# Side-chain replacements in a nanobody modelled against TusB

The target was TusB, a sulfur transfer complex subunit from Gallibacterium. The site spanned helices, strands and loops, and combined nonpolar side chains with a patch of charged ones. None of the binders was made or assayed, so all structures and effects on binding are predictions.

Target sequence: MFYTLSHHHYDPQQLQALIANIIEQDALLCWQDGVLLPIKYPTIFQPISHYYLLENDVVARDLLSYFSTQQTNFSLITLADLVKLTEEYHPQIGL

Starting nanobody (VHH): QVQLVESGGGLVQAGGSLRLSCAASGRTFSINSMGWFRQAPGKERESVAAIRINGGKTHYADSVKGRFTISRDNSKNTVYLQMNSLKPEDTAVYYCAASRGLSDLEPEEYDYWGQGTQVTVSS

Structure prediction before any mutation:
Amino acid sequence: MFYTLSHHHYDPQQLQALIANIIEQDALLCWQDGVLLPIKYPTIFQPISHYYLLENDVVARDLLSYFSTQQTNFSLITLADLVKLTEEYHPQIGL
Amino acid sequence: QVQLVESGGGLVQAGGSLRLSCAASGRTFSINSMGWFRQAPGKERESVAAIRINGGKTHYADSVKGRFTISRDNSKNTVYLQMNSLKPEDTAVYYCAASRGLSDLEPEEYDYWGQGTQVTVSS
């Protein structure tokens, strides 16, 4: 499955349950205001083996230097990369 | 700016093994994929293996599947190519490459290239 998180706030218990159930066949993207979620809930995002952030949304919120100093389990991706992810992971579930 | 330095090339008998290393330095935060490509004299450059630095998803050319393994270290600044069951047709200059994108076996998507390391497999 391809999970996308676009909002700056989710119920933390529900967010933690989603992330705990992500398996190798799944992918997680934070985009739009969702790029704020790893900053707001760092301990919830720590156990994920790997997740994605849309670079355009990070740059638009002036967060690039914050994320560039983190040694974390994420990749900054472009829109072209997002297209590749939609081809690799199905179905897409926007939350 | 990203710089790539290959090492581990050399001369080996057919059936033998080698391990290539590629160390990335500079602005490595922006690198999402790394790969190995090779070129034999008089031939076009061909793809060998690629890895996505985060998540570790790998891709291999058909000619090396089951014999070669690409991997990365925990720092994500170094990738390796373990080459087993080497054949004379594996003789080439091996190039490390890096991409800012989620690139696989598409050499045109790679932004940075090493100078190459020679691998020679004798019969």

Residues are numbered sequentially along each chain, not by an antibody scheme. Each mutant was compared with the parent sequence, meaning the best design up to that point. Every replacement was made in the nanobody, whose binding loops are CDR1, CDR2 and CDR3.

## CDR1 near Leu76 and CDR3 near Asp81

Phe29Leu altered a CDR1 residue that rested against target Ser68 and Leu76. The predicted effect was negative. Leu29 kept Ser68 but exchanged Leu76 for Phe74, and nanobody Lys76 formed a hydrogen bond to the target backbone at Thr72. The smaller side chain probably covered this surface less well than the aromatic ring.

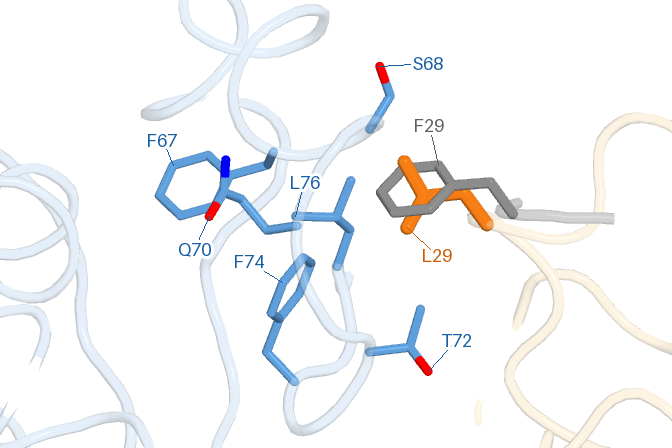
Phe29Leu beside target Ser68, Phe74 and Leu76, with the old side chain in gray, the new one in orange and target residues in blue. In every panel, a dashed line is a polar contact in that particular model; the description keeps to bonds found in a majority of the models.

In CDR3, Gly101Arg replaced a residue that only grazed target Asp81. This had a positive predicted effect, and the mutant became the parent sequence. Arg101 was still marginal to Asp81, but nanobody Asp104 gained a salt bridge to target Lys84, and nanobody Arg52 approached that lysine despite their like charges. The benefit may have come indirectly, through the shape of the loop.

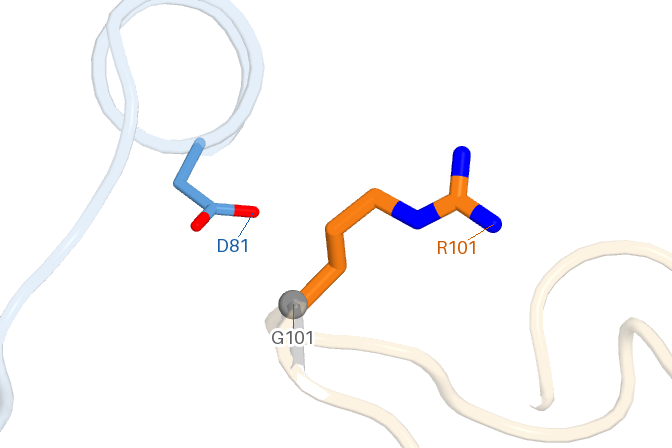
Gly101Arg beside target Asp81.

Ser103Tyr changed a nearby residue in faint contact with target Lys84. The predicted effect was strongly negative. Tyr103 added no real contact, and Lys84 lost its salt bridge with Asp104 and its hydrogen bond with the backbone of nanobody Leu102. Although nanobody Arg100 paired with target Glu55, the bulky ring appeared to have unsettled CDR3.

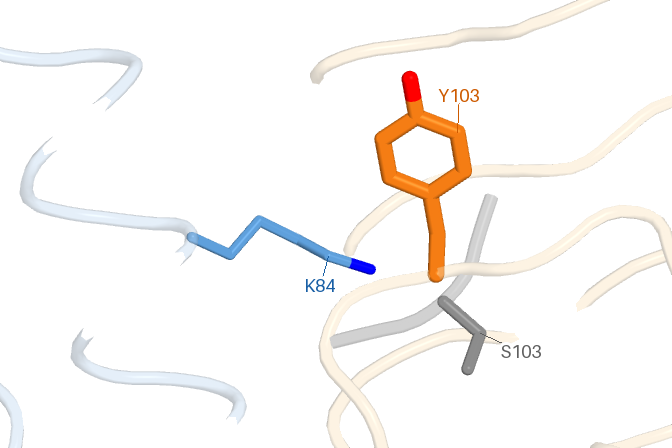
Ser103Tyr beside target Lys84.

## CDR2 near His50 and Glu88

Gly55Ile added a branched side chain where the glycine had scarcely reached target His50. The predicted effect was positive, and Ile55 was carried forward. It packed against His50, and this added burial plausibly outweighed the loss of the Asp104 salt bridge and of a hydrogen bond from nanobody Asn54 to the backbone of target Phe74.

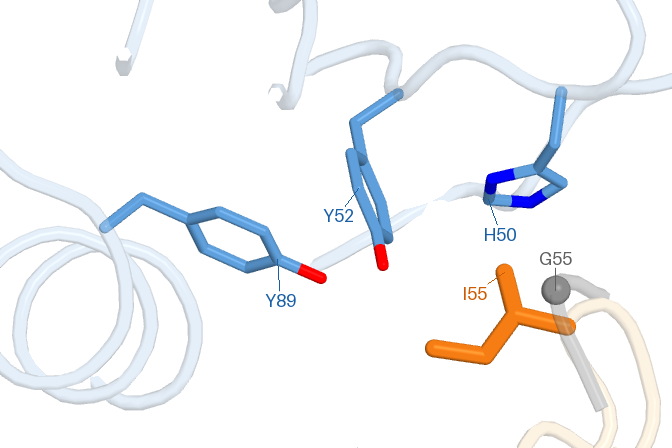
Gly55Ile with target His50, Tyr52 and Tyr89.

Lys57Pro replaced a lysine that formed a salt bridge with target Glu88. A large negative effect was predicted. Pro57 made no lasting contact, and nanobody Glu106 lost a salt bridge to target Lys84, although CDR1 gained contacts with target Leu64 and Ser75. Both the missing charge and the backbone restraint of proline could have contributed.

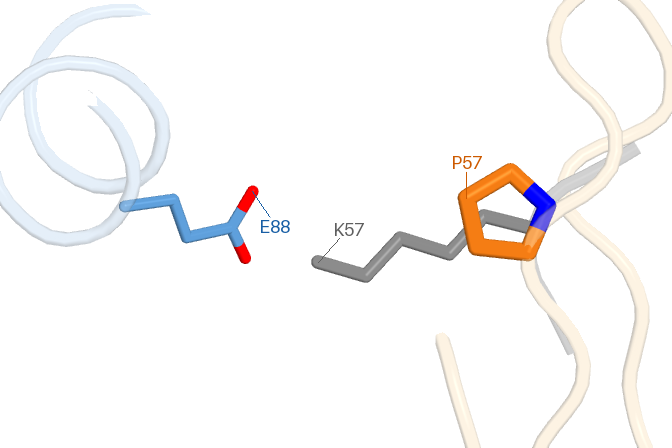
Lys57Pro beside target Glu88.

## CDR1 and CDR2 along the Phe74 to Ile77 strand

Asn32 of CDR1, hydrogen-bonded to the backbone of target Leu76, was the site of Asn32Trp. For this mutant the predicted effect was negative. Trp32 kept the bond and packed on Ser75 and Leu76, while Asn54 regained its bond to Phe74. These contacts did not account for the decline, though the large ring may have fitted poorly against the strand.

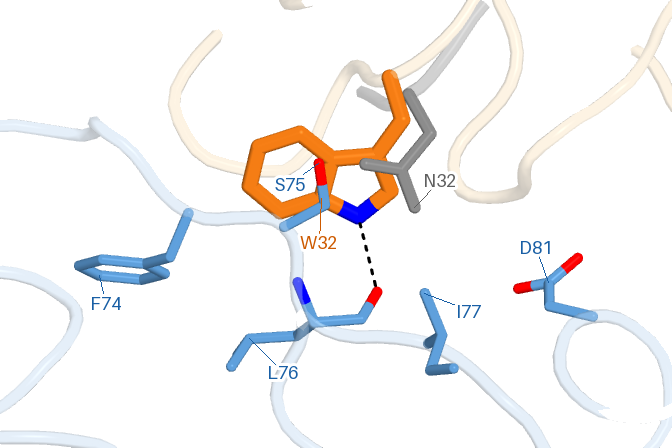
Asn32Trp with target Ser75, Leu76 and Ile77.

Asn54His and Arg100Lys were then made together. Asn54 had packed on target His50 and hydrogen-bonded to Ser75, while Arg100 lay at the fringe of target Glu55 and Asp81. The predicted effect was neutral, and neither replacement was retained. His54 packed on His50 and Ser75 without the hydrogen bond, and Lys100 merely brushed target Leu76.

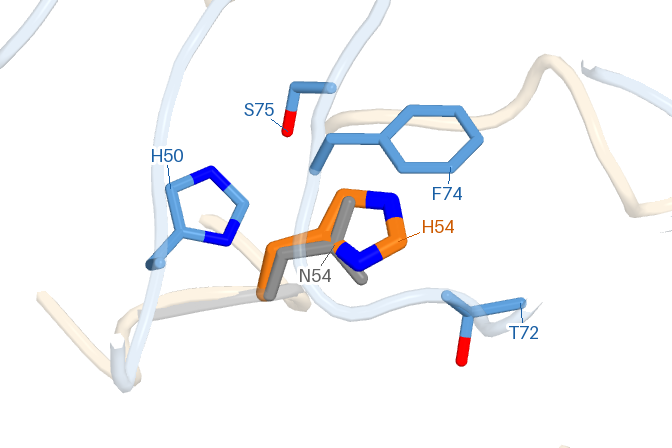
Asn54His with target His50, Phe74 and Ser75.

Asn54His was also examined alone, starting from the same contacts with His50 and Ser75. The prediction was essentially unchanged, so the parent sequence stood. Packing by the histidine ring apparently made up for the lost hydrogen bond. The matching outcomes also suggested that Arg100Lys had mattered little.

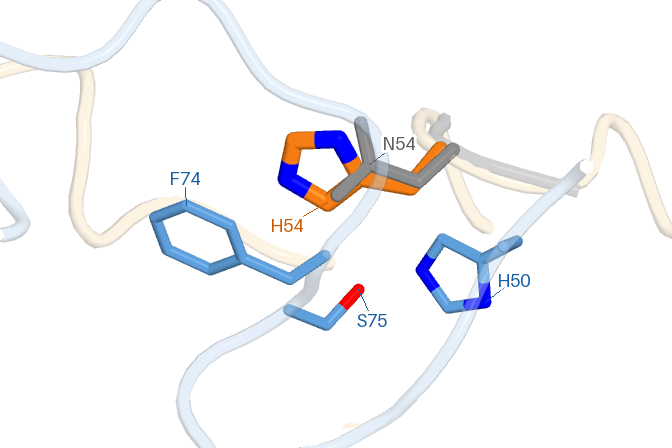
Asn54His with target His50, Phe74 and Ser75.

## The CDR3 tip and the middle of CDR1

The next mutant combined Leu102Phe with Ser103Gly. Leu102 had nestled among target Tyr52, Ile77, Asp81 and Leu85, with its backbone hydrogen-bonded to Asp81 and Lys84, whereas Ser103 hardly met Lys84. Together they had a negative predicted effect. Phe102 kept the leucine's contacts and added packing on Lys84, whose salt bridge with nanobody Glu109 gave way to one with Asp104. Gly103 remained peripheral. Crowding by the ring or loosening by the glycine was possible, but the two could not be separated.

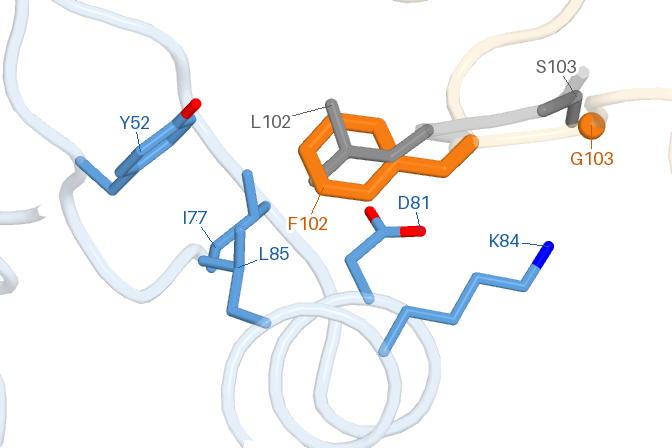
Leu102Phe and Ser103Gly with target Tyr52, Ile77, Asp81, Lys84 and Leu85.

Ile31Leu affected a CDR1 residue with no persistent target contact. Its predicted effect was negligible, and it was not kept. Leu31 also stayed clear of the target, consistent with a tolerant position, although Asn54 ceased to pack on His50.

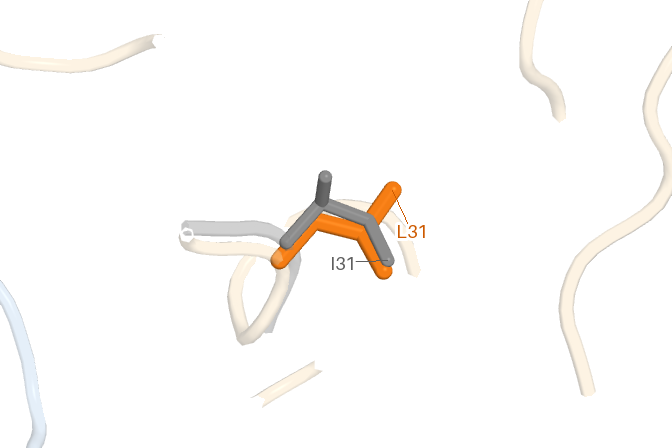
Ile31Leu, with no target residue near enough to be drawn.

Ser103Met lengthened the side chain that lightly touched target Lys84. The predicted effect proved negative. Met103 found no stable partner, and the salt bridge between Glu109 and Lys84 disappeared. As with tyrosine, a larger residue here seemed to disturb the loop without adding useful surface.

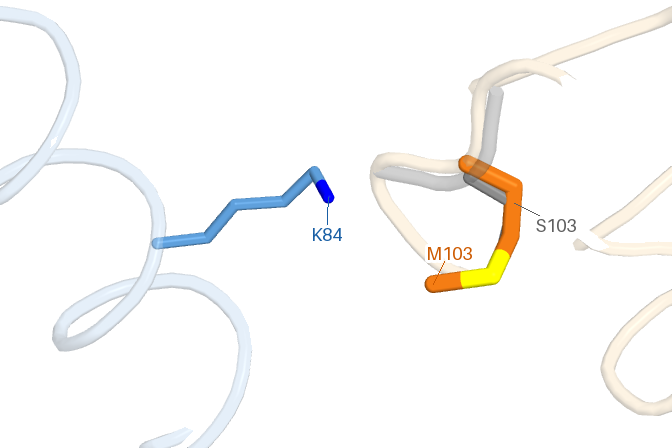
Ser103Met beside target Lys84.

## CDR1 and CDR2 near His50 and Ser75

Ser30Gly was paired with Asn54His. Ser30 had no regular contact with the target, and Asn54 engaged His50 and Ser75 as before. The combination gave a positive predicted effect and became the parent sequence. Gly30 made no steady contact either, while His54 again packed on both residues. Since Asn54His alone had been neutral, the gain pointed to Gly30, by itself or in concert with His54. Glycine may have let CDR1 settle more closely on the target.

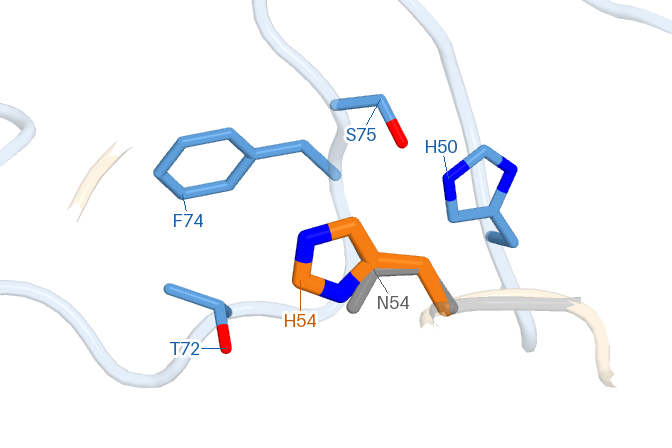
Asn54His with target His50, Thr72, Phe74 and Ser75.

## CDR3 against the Asp81 to Leu85 helix

Leu102Arg introduced a charge where leucine had packed on target Tyr52, Ile77, Asp81 and Leu85. The predicted effect was sharply negative. The complex could not be placed reliably, so no new contacts could be assigned. A long, charged side chain was probably ill suited to this largely nonpolar patch, even with Asp81 nearby.

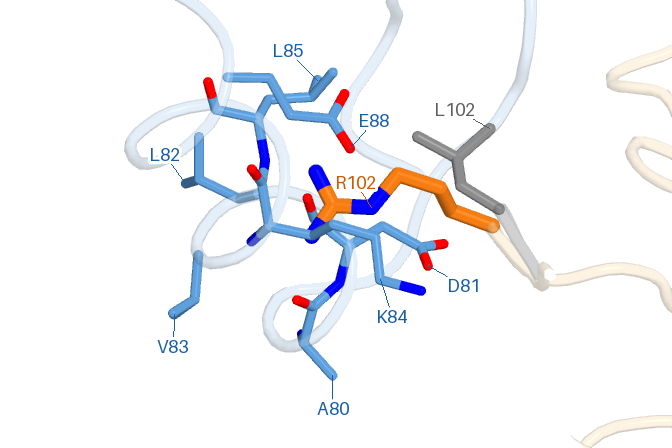
Leu102Arg laid onto the earlier design's pose, with target Asp81, Lys84, Leu85 and Glu88.

Glu109Asp shortened an acidic residue that formed a salt bridge with target Lys84. No appreciable effect was predicted, and Glu109 was kept. Asp109 no longer held the target, but Asp104 paired with Lys84, suggesting that one CDR3 carboxylate could stand in for another.

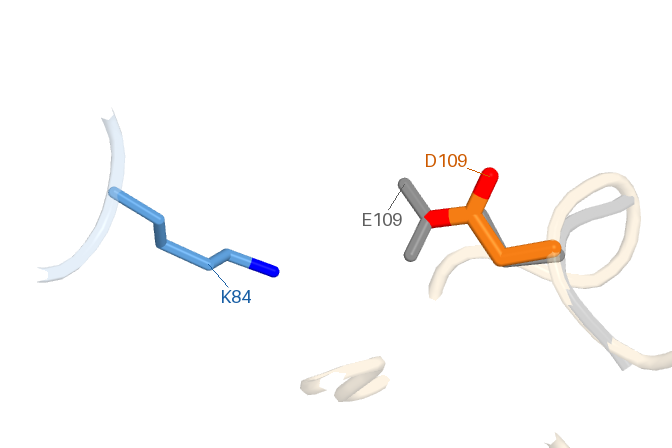
Glu109Asp beside target Lys84.

Leu102Pro replaced the leucine that had packed on the nonpolar patch and bonded through its backbone to Asp81 and Lys84. Here the predicted effect was negative and large. The nanobody adopted a different pose, in which Pro102 touched Asp81, Lys84 and Leu85 but not Tyr52 or Ile77, and only the hydrogen bond to Lys84 survived. Proline's short reach and lack of a backbone NH were likely causes.

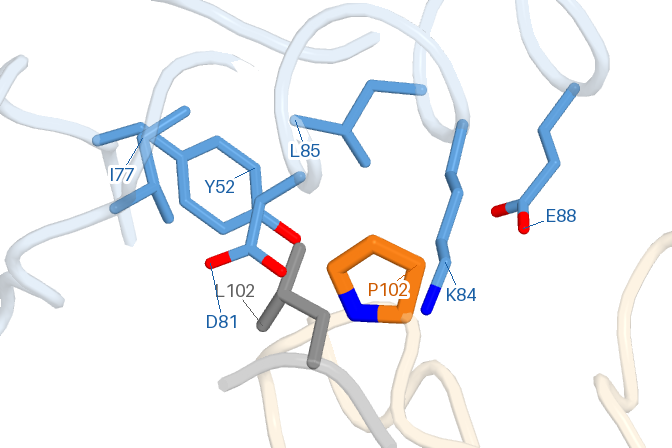
Leu102Pro with target Tyr52, Ile77, Asp81, Lys84 and Leu85.

## CDR1 between Phe67 and Ile77

Asn32Lys changed the residue that hydrogen-bonded to the backbone of target Leu76. A negative effect was predicted. Lys32 preserved the bond and packed on Ile77, but nanobody Phe29 lost contact with target Phe67, Phe74 and Leu76. Together with the tryptophan result, this suggested that the position favored a compact side chain.

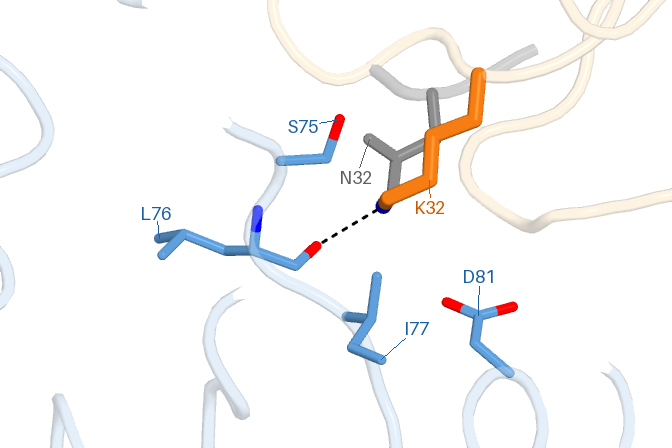
Asn32Lys with target Ser75, Leu76, Ile77 and Asp81.

Phe29Glu replaced a ring that by this stage lay against target Phe67, Ser68, Thr72, Phe74 and Leu76. The predicted effect on binding was negative. Glu29 made no sustained contact, and His54 stopped packing on Ser75, although Asn32 gained a hydrogen bond to that serine. A carboxylate was presumably a poor match for the mostly hydrophobic surface.

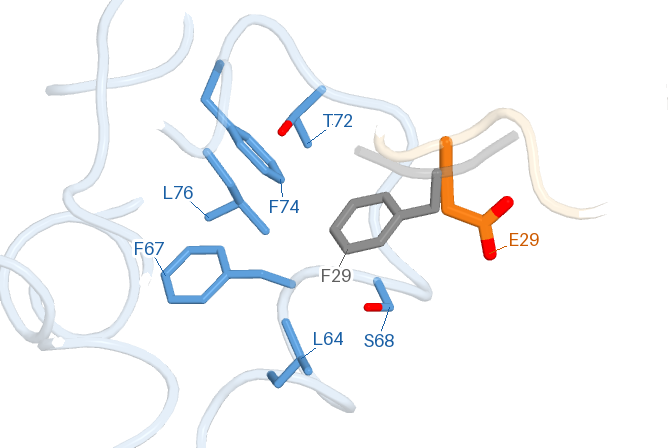
Phe29Glu with target Phe67, Ser68, Thr72, Phe74 and Leu76.

## What the predictions favored at this site

The best design carried Ser30Gly, Asn54His, Gly55Ile and Gly101Arg. Its interface was modelled with confidence, and the combined predicted effect relative to the starting nanobody was strongly positive.

Final sequence: QVQLVESGGGLVQAGGSLRLSCAASGRTFGINSMGWFRQAPGKERESVAAIRIHIGKTHYADSVKGRFTISRDNSKNTVYLQMNSLKPEDTAVYYCAASRRLSDLEPEEYDYWGQGTQVTVSS

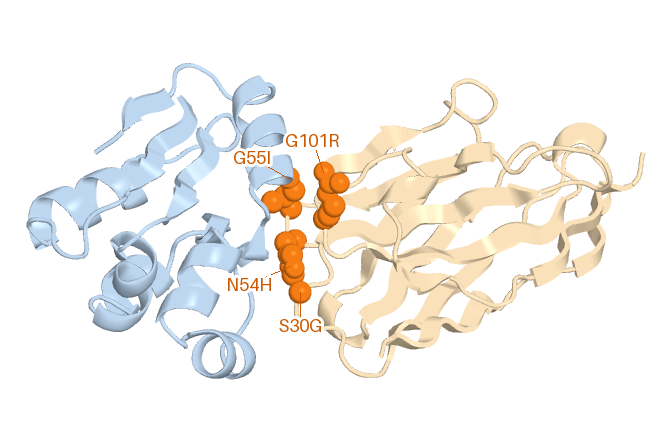
The final complex, with the target in pale blue, the nanobody in pale orange and side chains that differ from the start as orange spheres.

The predictions favored hydrophobic anchors on two target patches: an aromatic ring at nanobody position 29 against Phe67, Phe74 and Leu76, and leucine at 102 against Tyr52, Ile77 and Leu85, with its backbone bonded to Asp81 and Lys84. Between them, a compact Asn32 suited the target strand. Target His50 was best covered by a nonpolar Ile55, next to a histidine or asparagine at 54.

Among the charged contacts, the models favored Lys57, alongside Arg52, opposite target Glu88, and acidic CDR3 residues, finally Glu106 and Glu109, opposite Lys84. Arg100 paired with target Glu55 but appeared replaceable by lysine. Arg101 and, in the presence of His54, Gly30 were favored despite little or no direct contact.

The predictions argued against charge at either hydrophobic anchor, leucine at 29, proline at 57 or 102, and larger side chains at 32 or 103.